Student: How can an antibody grip a site that mixes greasy helix and strand surfaces with positively charged side chains? Our target comes from a Salmonella enterica sulfate transporter.

Target: MTPQLTWTREAGTLMLAGELDQDVLTPLWDARVEAMTGVTRIDLSQISRVDTGGLALLAHLVNQAKKTGQCRVAVWR

Starting antibody Fv: VH: QVQLVQSGAEVRKPGASVKVSCKASGDTFIVLNISWVRQAPGQGLEWMGGILPANEEPNYAQAFQGRVTITANESTSTAYMELSSLRSEDTAIYYCAREGGIREGLAYWGAGTLVTVSS VL: DIQMTQSPSTLSASIGDRVTITCRASEGIDNYLAWYQQKPGKAPKLLIYKASNLQSGAPSRFSGSGSGTDFTLTISSLQPDDFATYYCQQDYTEIFTFGGGTKLEIK

A model of the two together, with the target as the first chain:
Amino acid sequence: MTPQLTWTREAGTLMLAGELDQDVLTPLWDARVEAMTGVTRIDLSQISRVDTGGLALLAHLVNQAKKTGQCRVAVWR
Amino acid sequence: QVQLVQSGAEVRKPGASVKVSCKASGDTFIVLNISWVRQAPGQGLEWMGGILPANEEPNYAQAFQGRVTITANESTSTAYMELSSLRSEDTAIYYCAREGGIREGLAYWGAGTLVTVSS
Amino acid sequence: DIQMTQSPSTLSASIGDRVTITCRASEGIDNYLAWYQQKPGKAPKLLIYKASNLQSGAPSRFSGSGSGTDFTLTISSLQPDDFATYYCQQDYTEIFTFGGGTKLEIK
């Protein structure tokens, strides 16, 4: 079974886990308004891989959040 | 394709500041690191700092903390590096470079901007 | 800042040789290490990312290995186009650092 993209939201942070790629991103895309509600930070620390589709989604989410407030991409280890 | 176009060569006197621009075209500019790397004549590569434009908060190498300011303008897809209190040792080629993917190395490089600091 | 130490600083080799260049990080960086080639008057060119992934367009004679603190760039059979300076660079933290470089010269 292919690893999937999952997300949770806690205290203004959207935490992504798994792979952020074009093959698994559709559920997050469909949920983008609800998932980003109240979000000021996106945490990629549990993401193992990002492809060009994933980068495009991430840019869209950041731009979407900037229309309603600042959003910081938190990352990494 | 991603292209990084840098502003032209600069000449400055010691004590002045210089600001170099780097325009990125055609992609997801705001979520990939844009770095500034300089190279003095006959010397190695020296990372000065970088910025993830979405965060609007740069990170600087310890050696440049306090002298370098890196910013990005998302609407123009342009990053800037300003180096103040210039000395003759700052004479170098200044490159901008961008990640190919998150933590996947600096895949795209500008052609470099020669900054000459002389009295 | 994480220090990156390259060795050797200069290497003389002949066409057809197998060439190995090493890079050591002052602390563990997992596999977040890139290798670059630079020729005089030109911008650096990415060869390897995440220690062992060959960048699109880089010749297959280049390979990278290592994890943690010790990393190696290998050229399996040296070609005339490979005489250049090589740099390693870590992107494990938000503060990137380059190694001091290895100049590969014709013997």
């Amino acid at each position: 079974m292919t690893p999937q993209l999952t997300w949770t939201r806690e205290a203004g942070t959207l935490m992504l886990a798994g792979e952020l790629d074009q093959d698994v991103l559709t559920p997050l895309w469909d949920a983008r308004v609800e998932a980003m509600t109240g979000v000021t930070r996106i945490d990629l620390s549990q993401i193992s891989r990002v492809d060009t589709g994933g980068l495009a989604l991430l840019a869209h989410l950041v731009n979407q959040a900037k229309k309603t407030g600042q959003c910081r991409v938190a990352v990494w280890r | 394709q991603v292209q990084l176009v840098q502003s032209g060569a600069e000449v400055r006197k010691p004590g002045a500041s210089v600001k170099v621009s780097c325009k990125a075209s055609g992609d997801t500019f705001i979520v990939l690191n844009i770095s500034w790397v300089r190279q003095a004549p006959g010397q190695g590569l020296e990372w000065m700092g970088g910025i993830l434009p979405a965060n609007e908060e740069p990170n600087y190498a310890q050696a440049f903390q306090g002298r370098v300011t890196i910013t990005a303008n998302e609407s123009t897809s342009t990053a800037y590096m300003e180096l103040s209190s210039l000395r003759s040792e700052d004479t170098a080629i200044y490159y901008c470079a961008r990640e190919g993917g998150i933590r996947e190395g600096l895949a795209y490089w500008g052609a470099g901007t020669l900054v000459t600091v002389s009295s | 800042d994480i220090q990156m130490t390259q060795s050797p600083s200069t290497l003389s080799a002949s066409i057809g040789d197998r060439v190995t260049i090493t890079c050591r990080a002052s602390e563990g960086i997992d596999n977040y290490l890139a290798w670059y080639q630079q020729k005089p008057g030109k911008a650096p060119k990415l060869l390897i990312y995440k220690a062992s992934n060959l960048q699109s367009g880089a010749p297959s004679r280049f390979s990278g290995s290592g994890s943690g603190t010790d990393f190696t760039l290998t050229i399996s059979s040296l070609q005339p186009d490979d005489f250049a300076t090589y740099y390693c660079q870590q992107d494990y933290t938000e503060i990137f650092t380059f190694g001091g470089g290895t100049k590969l010269e014709i013997k």

Tutor: It must cover nonpolar surface without stranding charges or backbone polar groups. All structures and binding outcomes here are computed, never measured. Numbering runs sequentially along each chain. Antibody residues are labelled heavy or light, and unlabelled ones are the target's. The template is the best design so far.

Student: What about heavy p.Val31Ile + p.Asn55Phe + p.Arg103Tyr? In that order, the old residues touch Leu58, Arg72 and Val73, and Trp76 and Arg77.

Tutor: This variant is predicted to diminish binding greatly, and yields no reliable pose. Phenylalanine cannot make heavy Asn55's side-chain hydrogen bond to the Val73 backbone, one possible cause.

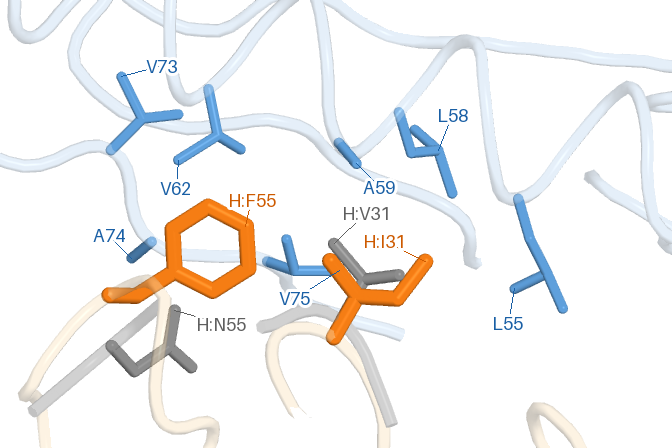
Heavy p.Asn55Phe + p.Val31Ile near Leu58 and Val73, with old side chains gray, new ones orange and target residues blue. Throughout, dashed lines are the polar contacts of just the one model drawn; a bond that most other predictions lack is treated as absent in the text.

Student: And heavy p.Val31Tyr alone, replacing the valine against Leu58?

Tutor: It is predicted to diminish binding sharply, again without a trustworthy pose. Tyrosine is probably too bulky for this spot on the helix.

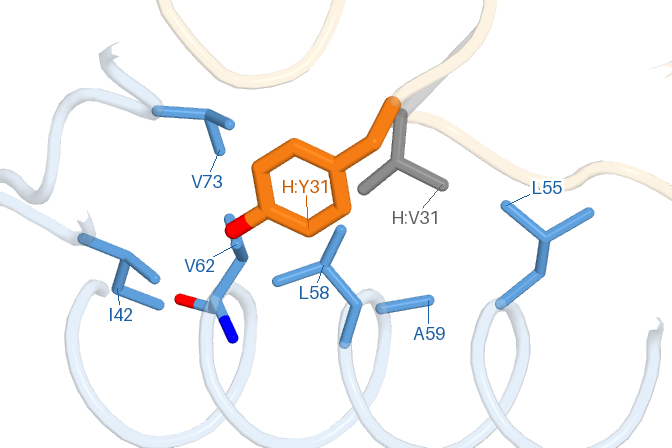
Heavy p.Val31Tyr, overlaid on the template's pose, near Leu55, Leu58 and Val62.

Student: Heavy Leu52, in CDR-H2, grazes Val73 and Trp76. What does heavy p.Leu52Phe do?

Tutor: Predicted binding holds level, so the template stays. The ring rests against Val73, Val75 and Trp76, but extra contact brings no evident gain.

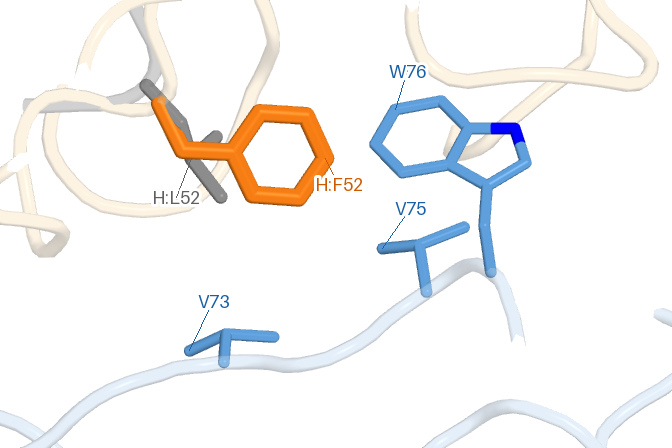
Heavy p.Leu52Phe beside Val73, Val75 and Trp76.

Student: How about heavy p.Val31Ile + light p.Tyr92Trp, whose old residues contact Leu58 and Arg77 respectively?

Tutor: The pair is predicted to boost binding and becomes the template. Heavy Ile31 reaches Leu55, Leu58 and Val62, plausibly filling nonpolar space. Light Trp92 only brushes the target, though its neighbours light Asp91 and Thr93 gain backbone hydrogen bonds to Trp76. Neither mutation can claim sole credit.

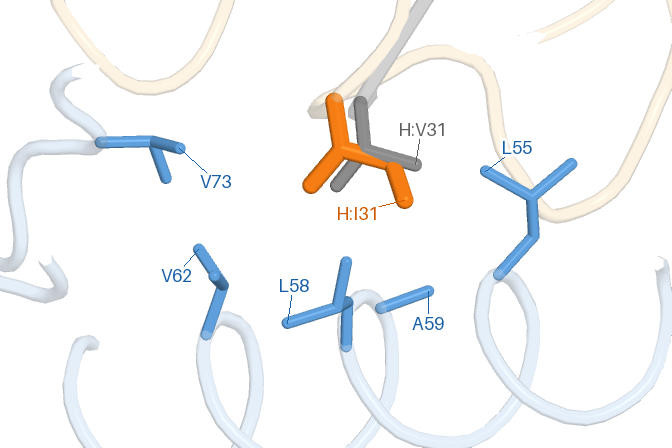
Heavy p.Val31Ile among Leu55, Leu58 and Val62.

Student: Consider heavy p.Ala54Asp + heavy p.Gly101Pro + light p.Asp91Ser. The glycine skims Leu55, while the alanine and aspartate make backbone hydrogen bonds to Lys66 and Trp76 respectively.

Tutor: Together they are predicted to diminish binding. Heavy Pro101 meets Leu44, Leu55 and Leu58, but the pose shifts. Both hydrogen bonds disappear, as does heavy Asn55's to Val73, probably outweighing the new packing.

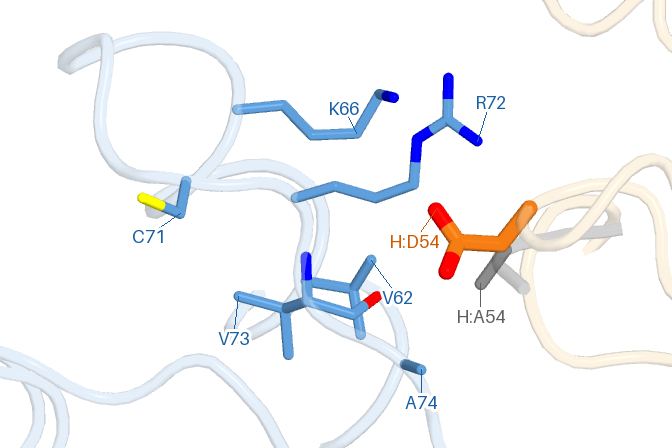
Heavy p.Ala54Asp near Val62, Lys66 and Arg72.

Student: What of heavy p.Glu57Arg + heavy p.Gly101Leu + light p.Phe96Trp? The glutamate pairs with Arg72, the glycine skims Leu55, and the phenylalanine contacts Trp76.

Tutor: This too is predicted to diminish binding. Heavy Leu101 reaches Asp51, Thr52 and Leu55, and light Trp96 retains Trp76. However, heavy Arg57 turns a salt bridge into likely repulsion from Arg72.

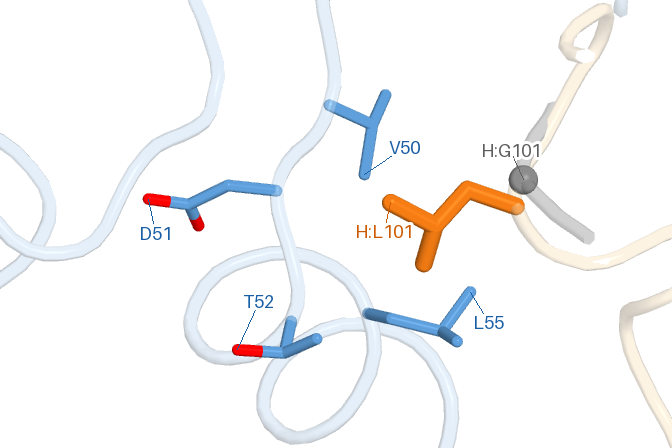
Heavy p.Gly101Leu near Asp51, Thr52 and Leu55.

Student: Heavy Ile30 leans on Val62. What happens with heavy p.Ile30Asp?

Tutor: On this template, it is predicted to diminish binding. Aspartate forms a salt bridge with Lys66, which apparently fails to repay the lost hydrophobic contact here.

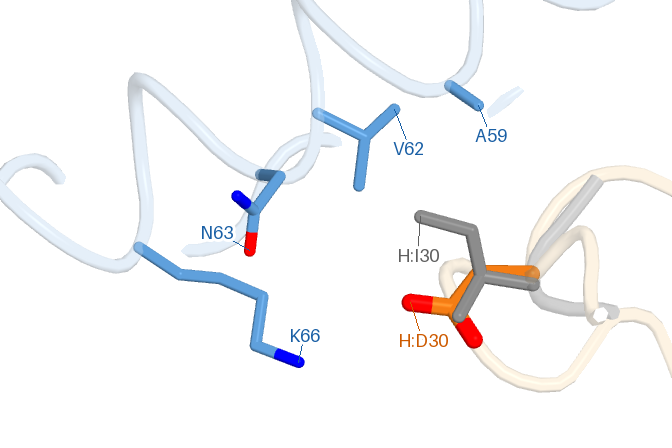
Heavy p.Ile30Asp near Val62 and Lys66.

Student: And light p.Thr93Phe, where threonine makes a backbone hydrogen bond to Trp76?

Tutor: The change is predicted to diminish binding. The ring meets Trp76, but that bond goes, along with light Asp91's to Trp76 and light Lys50's to Ser48. Those polar links seem worth more than the ring.

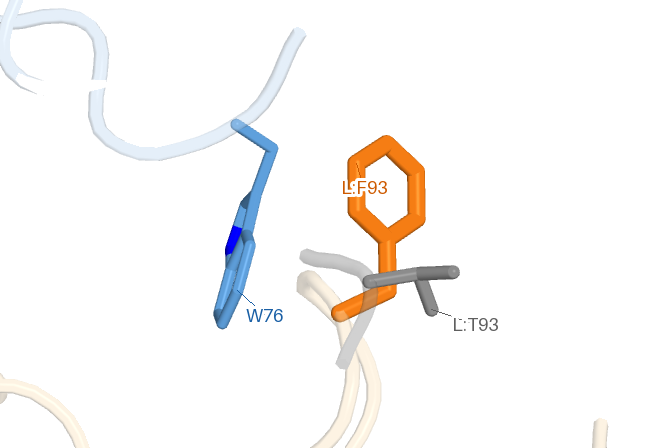
Light p.Thr93Phe beside Trp76.

Student: Take heavy p.Leu52Gly + p.Ala54Met + p.Gly100Ala. The leucine contacts Val73, the alanine's backbone bonds to Lys66, and the glycine grazes Leu55.

Tutor: They are predicted to diminish binding severely. No dependable pose emerges, so lost packing and added crowding remain guesses.

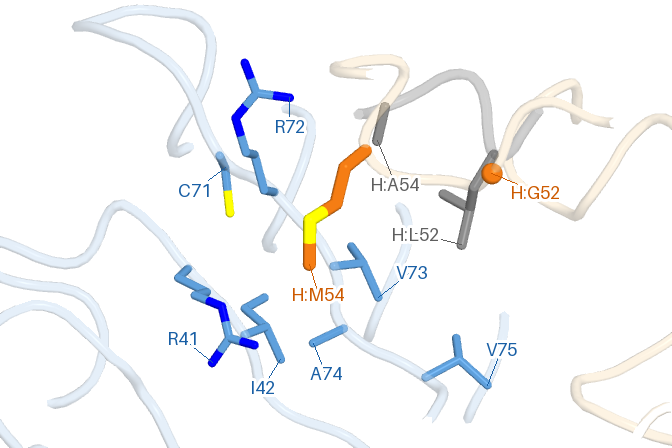
Heavy p.Ala54Met + p.Leu52Gly, overlaid on the template's pose, near Arg72, Val73 and Val75.

Student: Heavy Thr28, in CDR-H1, touches Leu55. What about heavy p.Thr28Phe?

Tutor: This single mutation is predicted to boost binding and joins the template. The ring spans Thr52, Leu55 and Ala56, probably burying more helix surface than threonine can. Heavy Glu56 also regains a salt bridge with Lys66.

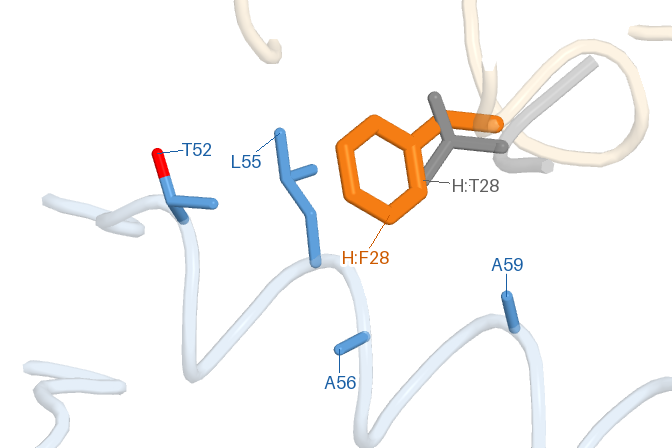
Heavy p.Thr28Phe against Thr52, Leu55 and Ala56.

Student: How does heavy p.Ala54Val + light p.Trp92Tyr fare? The alanine's backbone bonds to Lys66, and the tryptophan brushes Trp76 and Arg77.

Tutor: It is predicted to diminish binding. Light Tyr92 makes no lasting contact. Heavy Val54 reaches Val62 and Val75, while heavy Asn55's hydrogen bond moves from Val73 to Val75, suggesting a less favorable alignment along the strand.

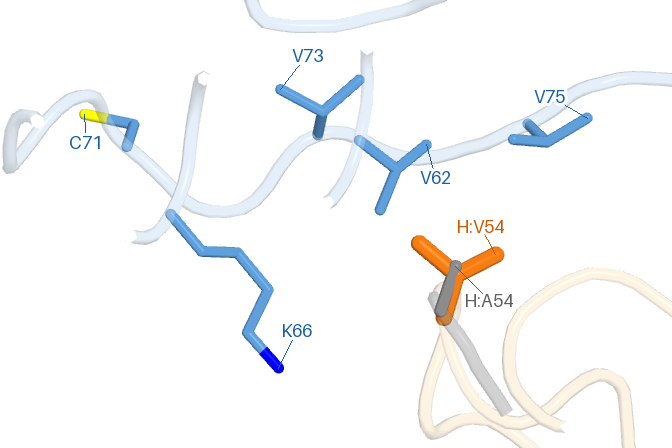
Heavy p.Ala54Val near Val62, Lys66 and Val75.

Student: And heavy p.Leu52Phe + heavy p.Asn55Gln + light p.Glu94Leu? The leucine grazes Val73 and Val75, the asparagine bonds to Val73, and the glutamate lies against Trp76.

Tutor: That combination is predicted to diminish binding greatly. Heavy Phe52 loses touch, light Leu94 hardly reaches Trp76, and heavy Gln55 contacts Ala74 without the hydrogen bond. Heavy Phe52 was tolerated earlier, so the longer amide is a reasonable suspect.

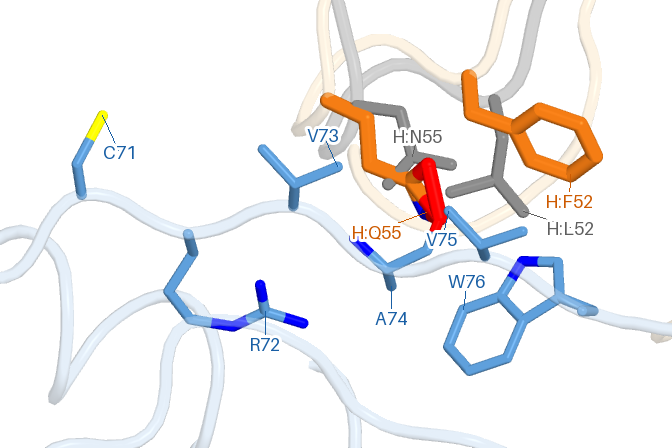
Heavy p.Asn55Gln + p.Leu52Phe beside Val73, Ala74 and Val75.

Student: What about heavy p.Asn33Phe + p.Ile34Thr? The asparagine skims Trp76, and the isoleucine has no stable target contact.

Tutor: Predicted binding is essentially unchanged, and neither is kept. Heavy Phe33 settles against Trp76 while heavy Thr34 stays uninvolved. The contacts leave the lack of gain unexplained.

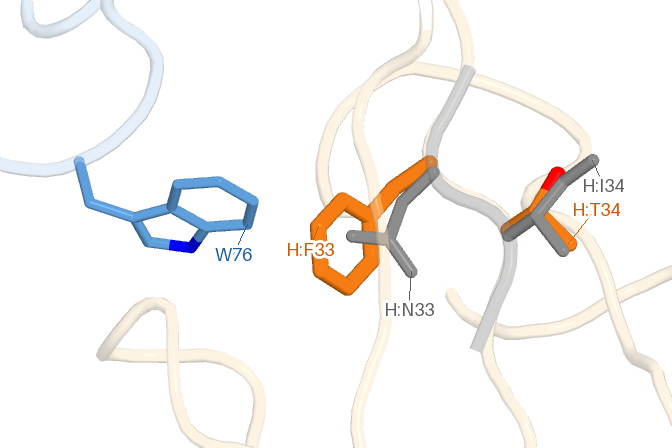
Heavy p.Asn33Phe + p.Ile34Thr with Trp76.

Student: Heavy Ile30 now contacts Ala59, Val62 and Lys66. What does heavy p.Ile30Asp do here?

Tutor: This time predicted binding stays about level, so the template stands. Aspartate takes over the Lys66 salt bridge from heavy Glu56. Heavy Phe28 picks up Ala59, perhaps offsetting the lost packing.

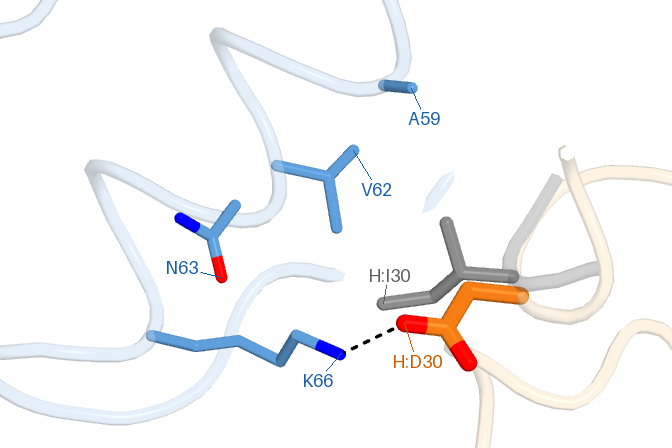
Heavy p.Ile30Asp near Ala59, Val62 and Lys66.

Student: Consider heavy p.Phe28Pro + light p.Glu94Arg + light p.Phe96Tyr. The heavy ring covers Thr52, Leu55 and Ala56, and both light residues touch Trp76.

Tutor: These are predicted to diminish binding steeply. Both light replacements still touch Trp76, while heavy Pro28 reaches only Leu55 and Ala59. Losing the ring and adding positive charge against a basic site may both hurt.

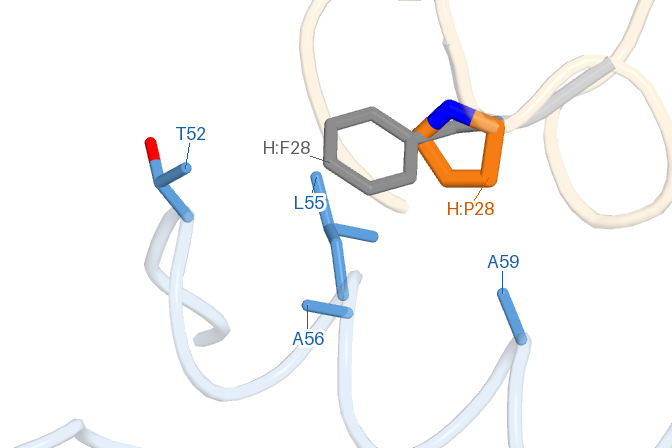
Heavy p.Phe28Pro near Leu55, Ala56 and Ala59.

Student: And heavy p.Glu56Asp, at the glutamate paired with Lys66?

Tutor: Little change in binding is predicted, and it is not adopted. The shorter acid loses the salt bridge, suggesting that this pairing contributes little.

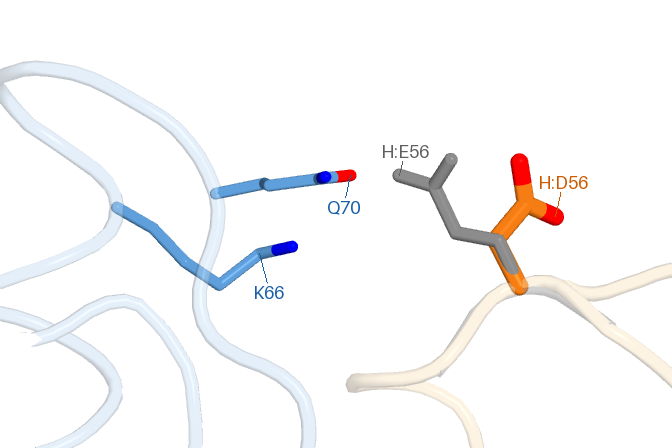
Heavy p.Glu56Asp near Lys66 and Gln70.

Student: What of heavy p.Ile31Leu + p.Leu52Ala? The isoleucine contacts Leu55, Leu58, Ala59 and Val62, and the leucine grazes Val73 and Val75.

Tutor: The pair is predicted to diminish binding greatly. Heavy Leu31 misses Val62, heavy Ala52 loses contact, and heavy Asn55 releases Val73. Side-chain shape may matter on the helix, and heavy Leu52 may brace its loop.

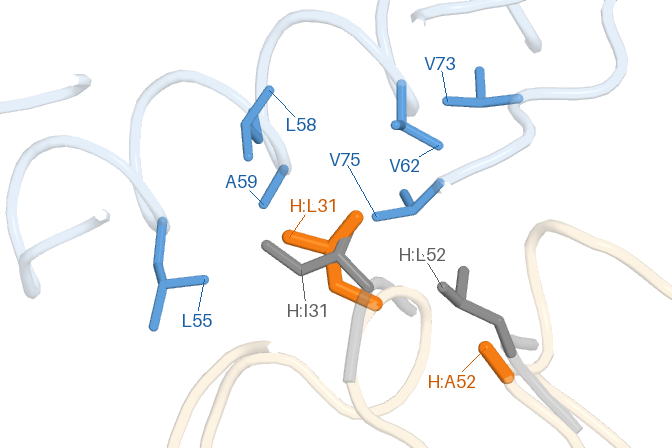
Heavy p.Ile31Leu + p.Leu52Ala near Leu58, Val62 and Val73.

Student: And heavy p.Ile30Asp + heavy p.Asn33Phe + light p.Trp92Tyr? The isoleucine contacts Ala59, Val62 and Lys66, while the other two brush Trp76.

Tutor: This variant is predicted to boost binding and becomes the template. Heavy Asp30 pairs with Lys66, heavy Phe33 rests on Trp76, and light Tyr92 just skims it. No earlier variant carrying these mutations improved, so their benefit seems to depend on context.

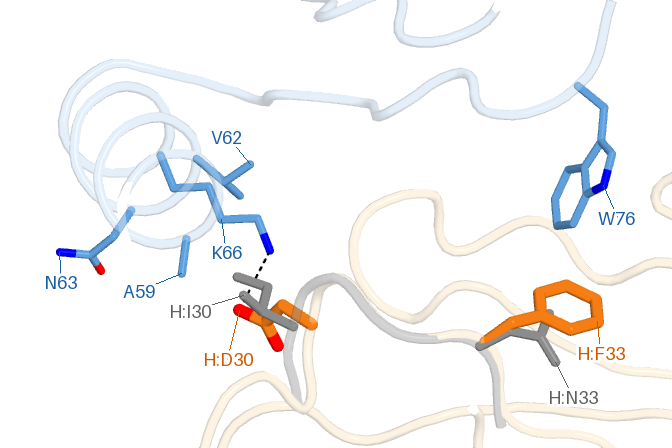
Heavy p.Ile30Asp + p.Asn33Phe with Lys66 and Trp76.

Student: Which design is best overall?

Tutor: That one, which is predicted to boost binding greatly over the start, with a confidently modelled interface. It carries heavy p.Thr28Phe + p.Ile30Asp + p.Val31Ile + p.Asn33Phe, and light position 92 is tyrosine again.

Final Fv: VH: QVQLVQSGAEVRKPGASVKVSCKASGDFFDILFISWVRQAPGQGLEWMGGILPANEEPNYAQAFQGRVTITANESTSTAYMELSSLRSEDTAIYYCAREGGIREGLAYWGAGTLVTVSS VL: DIQMTQSPSTLSASIGDRVTITCRASEGIDNYLAWYQQKPGKAPKLLIYKASNLQSGAPSRFSGSGSGTDFTLTISSLQPDDFATYYCQQDYTEIFTFGGGTKLEIK

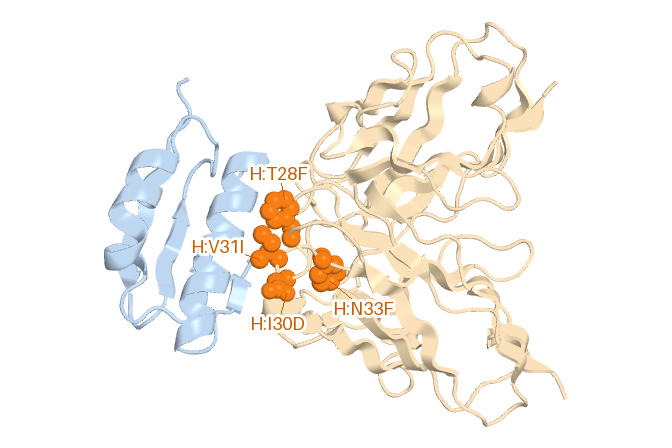
The final complex, with the target pale blue, the antibody pale orange and side chains differing from the start as orange spheres.

Student: So what does this target want?

Tutor: The predictions favor fitted nonpolar cover on the helix from Leu55 to Val62: an aromatic ring at heavy 28 and isoleucine at heavy 31, with heavy Ile102 alongside. On the strand, they favor heavy Asn55 bonding to the Val73 backbone, beside a sizeable hydrophobic residue at heavy 52. Trp76 suits surrounding side chains, including heavy Phe33, heavy Arg103 and light Phe96, plus backbone hydrogen bonds from light Asp91 and Thr93. Lys66 accepts acids such as heavy Asp30 and Glu74, though adding a salt bridge alone brings no predicted gain.

They argue against tyrosine at heavy 31 and phenylalanine at light 93. More tentatively, since these changes come in groups, avoid shrinking heavy 52, enlarging heavy 54, replacing heavy Asn55 or placing positive charge near Arg72.